A tyrosine stands out among the leucines, isoleucines and charged side chains that line this mostly helical site on a bacterial DUF1018 domain-containing protein.

Target sequence: MTISNKKLAIIHILKKELNLTEDQYRNTLERIAGVRSAKDLSDDKFQKLMHYFVRSQHYQINNEGLTIKQRLYIEYEFSLLNWNKNHIENFIRKYYHHENIMQLSKKEATKLIVTLKNISSSKNKENLS

The starting binder is a three-helix miniprotein of 63 residues: MTIKQKVRALAIKIFKRILDAGTLGNELNAYIFVAAVRFLKNLDEDSDEDLEEIYADLQIVYN

Co-folded model of the target and the binder:
Amino acid sequence: MTISNKKLAIIHILKKELNLTEDQYRNTLERIAGVRSAKDLSDDKFQKLMHYFVRSQHYQINNEGLTIKQRLYIEYEFSLLNWNKNHIENFIRKYYHHENIMQLSKKEATKLIVTLKNISSSKNKENLS
Amino acid sequence: MTIKQKVRALAIKIFKRILDAGTLGNELNAYIFVAAVRFLKNLDEDSDEDLEEIYADLQIVYN
């Protein structure tokens, strides 16, 4: 077996995220990696496939927008604060003038991360006192 | 816990482990982050059957 189960699981997750039909998925494997099944991917072909998927329209991390790392960090911080979707969207709209975090620039995302950490720290102090 | 809650919790666990280990710069870990982002973004639109498959895949990634 040339590919690990972890890599196979990652591919299956991305297939579902991109809403690929079986025909689209197979065609992508054939076109990008030259294989008919993900189990036949070499490490080099796996990396090529991942670069293709990450750049797909459905992931739309534009060159000027927030990075994947920033996005996950922000969503992690929101989960610590227990903010629901409406609270999050209202906050982003009010203070950053975007409809969601996906529209943030890298600079804006950096500021948001700092802001969320400060909110979380202040909330912990209030709960303790 | 609902299957949505389980998927979300596990995706957050994967993110936290990568962040704590300081391996966020690793390209494979970036792909895992991209996968975890899907579950935080789109959970409400997936069927419970799809979420069960996603949860199993996340467990493989985590373990």

All structures and changes in binding described here are predictions, not measurements. Each variant is made from, and compared with, the best design so far, called the parent sequence.

F33R, in binder helix 2, makes the design less likely to bind, by the model. The phenylalanine rests against target K69 and L72, whereas the variant has no reliable placement. Arginine plausibly suits neither a leucine surface nor a neighboring positive charge, and F33 stays.

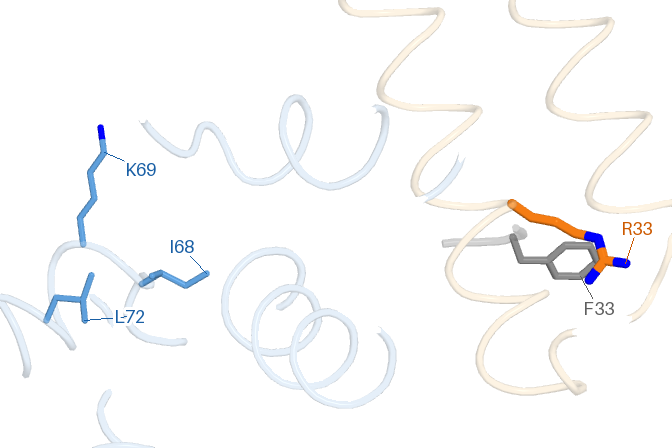
F33R beside target I68, K69 and L72, with the old side chain gray, the new one orange and target residues blue. Only one of the repeated predictions is pictured each time, with dashes for its possible hydrogen bonds; the discussion ignores those that don't recur across predictions.

Y31F+F33D lowers the modelled likelihood of binding and is dropped. Binder Y31 lies against target M50 and V54 and hydrogen-bonds to H51. Phenylalanine lacks its hydroxyl, while aspartate puts a charge where F33 meets target L72. Either could hurt, and the variant's pose is too uncertain to say which.

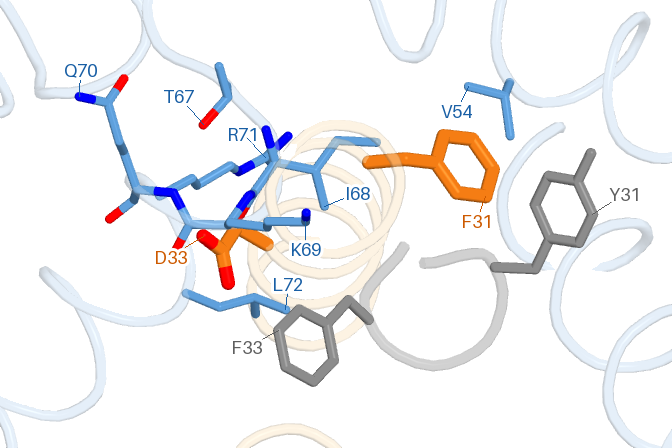
Y31F+F33D laid onto the parent's pose, near target V54, K69 and L72.

With V37E, in helix 2, the model finds binding less likely. Valine touches target L72, where a carboxylate would presumably pay for losing water, though no dependable pose confirms this. Valine stays.

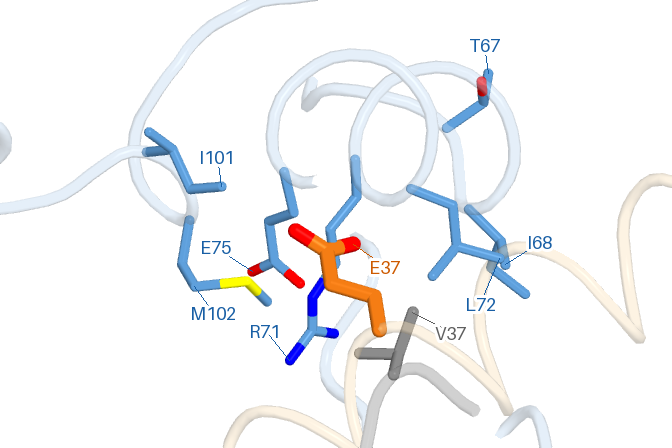
V37E laid onto the parent's pose, near target R71, L72 and E75.

F33I+K41G leaves the predicted chance of binding about the same and is not kept. Isoleucine preserves the hydrophobic character facing target L72, and glycine removes a positive charge near target R71. The edits may be harmless or may cancel, and the new contacts are unresolved.

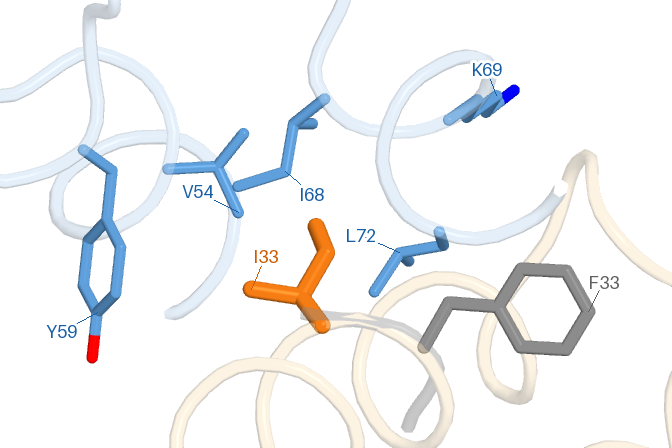
F33I among target V54, Y59, I68, K69 and L72.

I32W+V61Y is less likely to bind, by the model, and is set aside. Binder I32 sits on target I10, and V61, in helix 3, only grazes K6, A9, I10 and I13. Two large rings may crowd this patch, but the variant cannot be placed reliably and neither edit is tested alone.

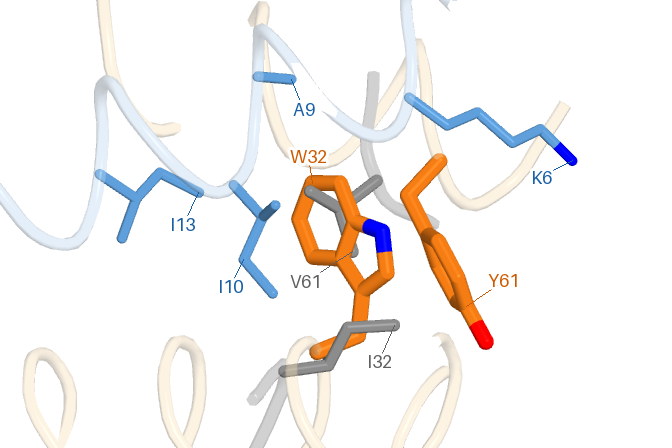
I32W+V61Y next to target K6, A9, I10 and I13.

E27Q, early in helix 2, makes little difference to the modelled likelihood of binding. Glutamate hydrogen-bonds to target H51, while glutamine finds no lasting partner, which suggests that this bond contributes little. The parent sequence is unchanged.

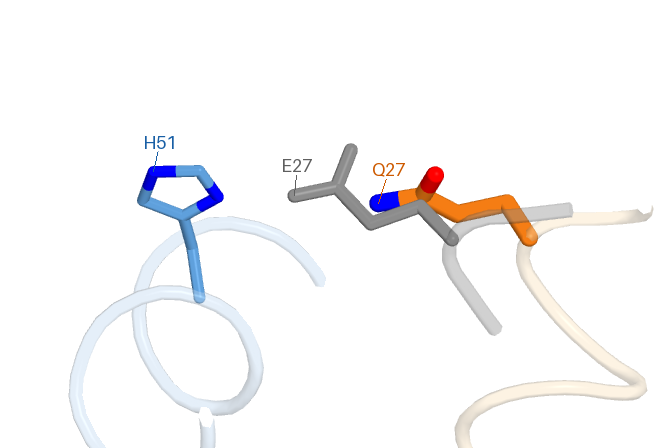
E27Q beside target H51.

For F33R+I60Q, binding is predicted to be less likely, and the pair is discarded. In the parent, binder F33 meets target K69 and L72, and I60 in helix 3 covers N5 and A9. The variant has no trustworthy pose. F33R is unfavorable alone, so the effect of I60Q remains open.

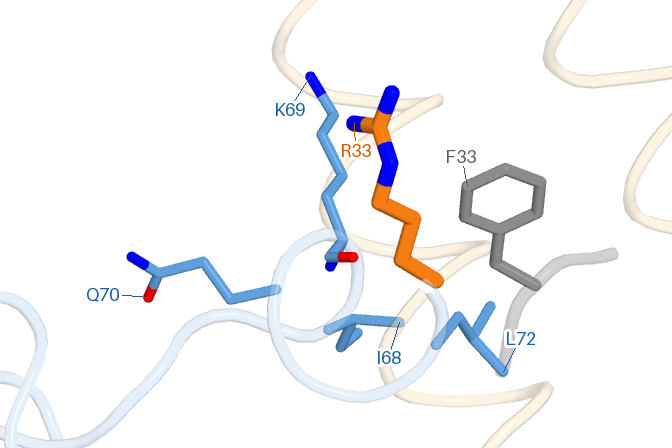
F33R laid onto the parent's pose, near target I68, K69, Q70 and L72.

A30F+V61L is far more likely to bind, by the model, and becomes the parent sequence. In helix 2, A30 has no consistent partner, but phenylalanine reaches target K69, whose long aliphatic stem can support a ring. In helix 3, leucine settles onto target K6, A9 and I10, which valine only brushes.

The pose also shifts. Binder R8 gains a hydrogen bond to the backbone of target S79, and K41 a salt bridge to E75, while binder I12 and K16 lose their packing against Y76. Fuller hydrophobic contact is a reasonable explanation, but the credit cannot be divided between the edits.

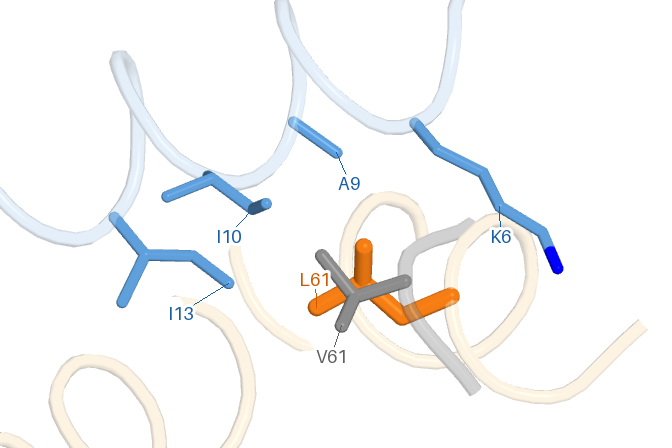
V61L against target K6, A9, I10 and I13.

L28D+R38M, both in helix 2, reduces the predicted chance of binding and is dropped. Leucine lies on target K7 and I10, which aspartate hardly reaches. Arginine contacts target E17 and hydrogen-bonds to Q57, while methionine lies along L14, E17, L18 and Y59. The lost leucine packing may be the cost, and binder D46 also ends up near the like charge of target E17.

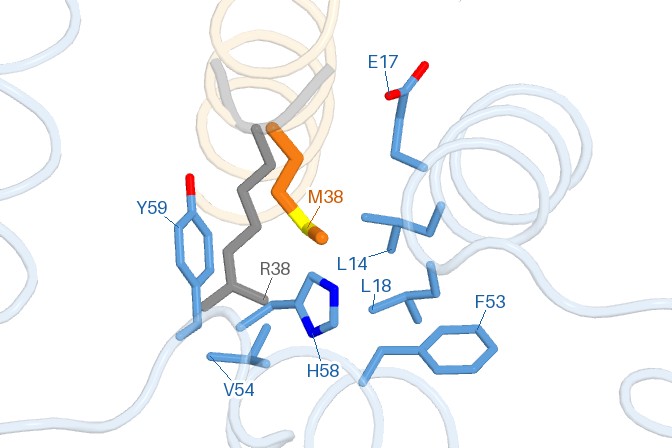
R38M among target L14, E17, L18 and Y59.

R8Y+I60F makes binding far less likely in the model. In the parent, R8 in helix 1 hydrogen-bonds to target N82 and the S79 backbone, and I60 fits against N5, K6 and A9. Aromatic replacements could break those bonds or overfill that surface, but no reliable pose distinguishes the two. Neither edit is kept.

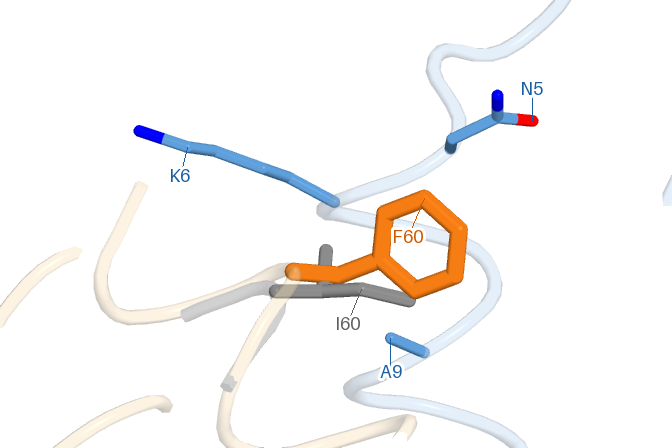
I60F beside target N5, K6 and A9.

V37E, made on the current parent sequence, is far less likely to bind, by the model. Valine now touches target E75 as well as L72. The variant's placement is uncertain, but glutamate would probably face both a nonpolar surface and a like charge, and V37 is retained.

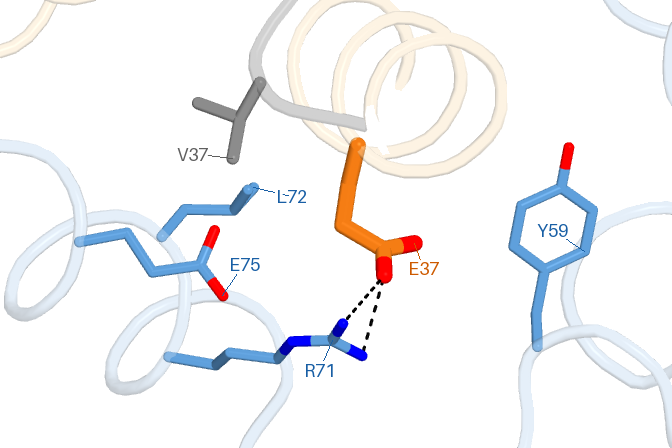
V37E near target Y59, R71, L72 and E75.

R38M alone leaves binding about as likely as before in the model and is not carried forward. Methionine trades arginine's hydrogen bond to target Q57 for contact with L14, L18 and Y59 and a backbone hydrogen bond to Y59. This apparently even exchange points to L28D as the likely liability in L28D+R38M.

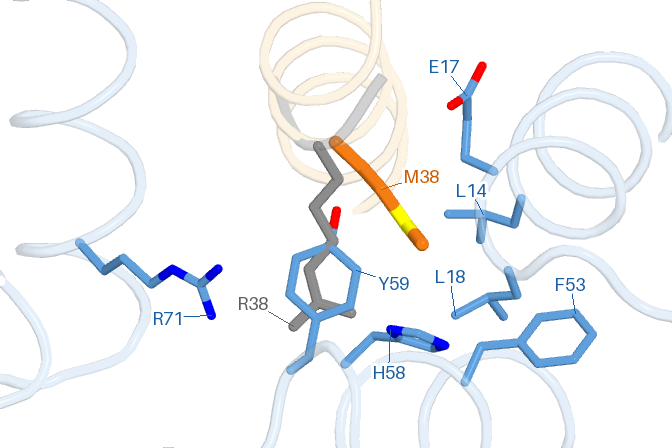
R38M with target L14, E17, L18, Y59 and R71.

With K16S+V37F, the predicted likelihood of binding holds roughly steady, and the parent sequence stands. Binder position 16, in helix 1, only skims target Y76 with either side chain. Phenylalanine at 37 keeps valine's contacts with target L72 and E75, suggesting that this position accepts bulk more readily than negative charge.

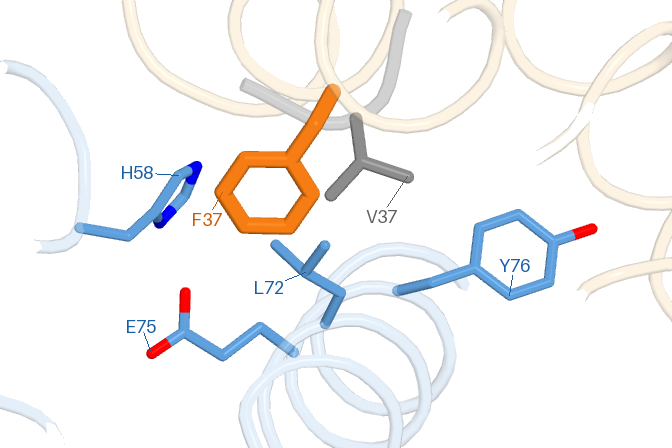
V37F near target H58, L72, E75 and Y76.

D46H, in the loop between helices 2 and 3, is more likely to bind, by the model, and joins the parent sequence. Aspartate has no stable contact, and histidine only brushes target K16 and N19. Elsewhere, binder Y31, V34 and F39 gain packing while F30, V37 and E53 lose some. Removing a negative charge near target E17 may help, but the direct contacts do not explain the gain.

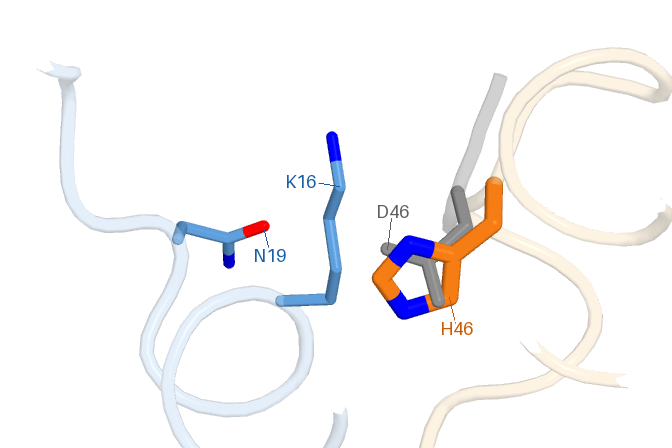
D46H beside target K16 and N19.

F15G, in helix 1, raises the modelled likelihood of binding and is carried forward. Phenylalanine leans on target Y76, which glycine scarcely reaches. With the ring gone, binder I12 and K16 form backbone hydrogen bonds to Y76 and V37 presses against it, although L28 and Y31 lose some contacts. Glycine usually destabilizes a helix, so the benefit plausibly comes from making room for the tyrosine.

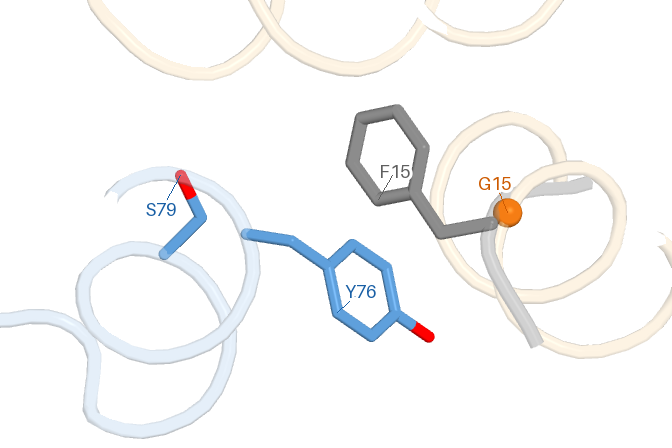
F15G next to target Y76 and S79.

After F39I, in helix 2, the model rates binding as more likely, and the edit is kept. Both side chains touch target I13 and E17, so the visible changes lie elsewhere. Binder V37 gains contact with target L72, L40 with Y76, and N42 hydrogen-bonds to E17, while R38 loses its salt bridge there. The smaller side chain may let the helix seat better.

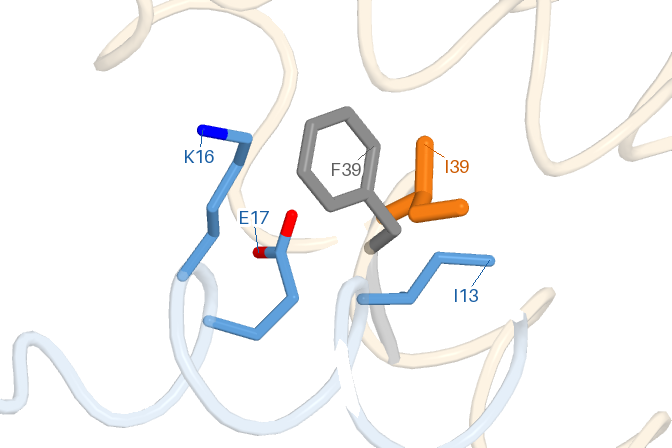
F39I against target I13, K16 and E17.

E27N+I39Y is far less likely to bind, by the model, and is rejected. Binder E27 now hydrogen-bonds to target Q47, which the shorter asparagine only grazes. Tyrosine still meets target I13 and E17, but binder H46 loses a hydrogen bond to E17. Either the shortening at 27 or the return of a ring at 39 could contribute.

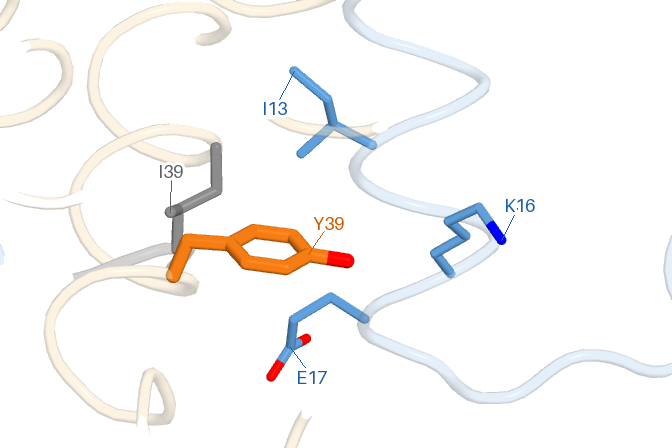
I39Y against target I13, K16 and E17.

The best design of the series carries F15G+A30F+F39I+D46H+V61L. By the model, it is far more likely to bind than the start, and its interface is predicted with confidence.

Final sequence: MTIKQKVRALAIKIGKRILDAGTLGNELNFYIFVAAVRILKNLDEHSDEDLEEIYADLQILYN

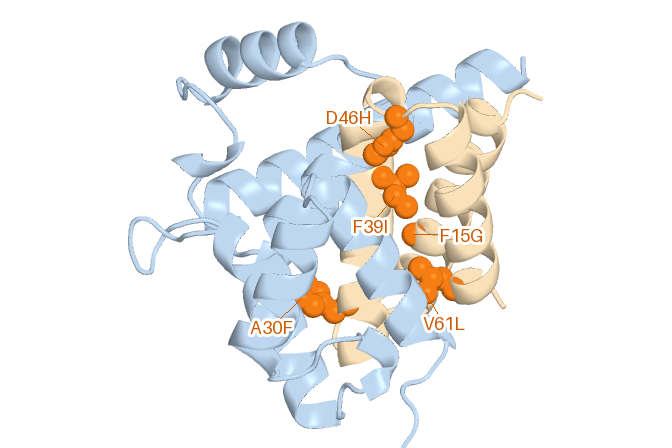
The whole final complex, with the target pale blue, the binder pale orange and side chains that differ from the start as orange spheres.

The predictions favor a binder whose helix 2 supplies a broad hydrophobic face. Aromatic F30, Y31 and F33 and aliphatic V34 and V37 together cover target M50, V54, K69, L72, Y73 and Y76. Medium aliphatic side chains at binder 28, 32, 39, 60 and 61 suit the target helix bearing A9, I10 and I13. At binder 15, glycine is preferred to phenylalanine, apparently letting target Y76 reach the backbone of helix 1.

Around this core, the favored design pairs binder R8 with the backbone of target S79, E27 with Q47, K41 with E75, N42 and H46 with E17, and D50 and E53 with K16. The predictions argue against charge at binder 33 and against acids at 37, 46 and probably 28. They also caution against large rings at 32, 39, 60 and 61, although only at 39 does a single edit support this.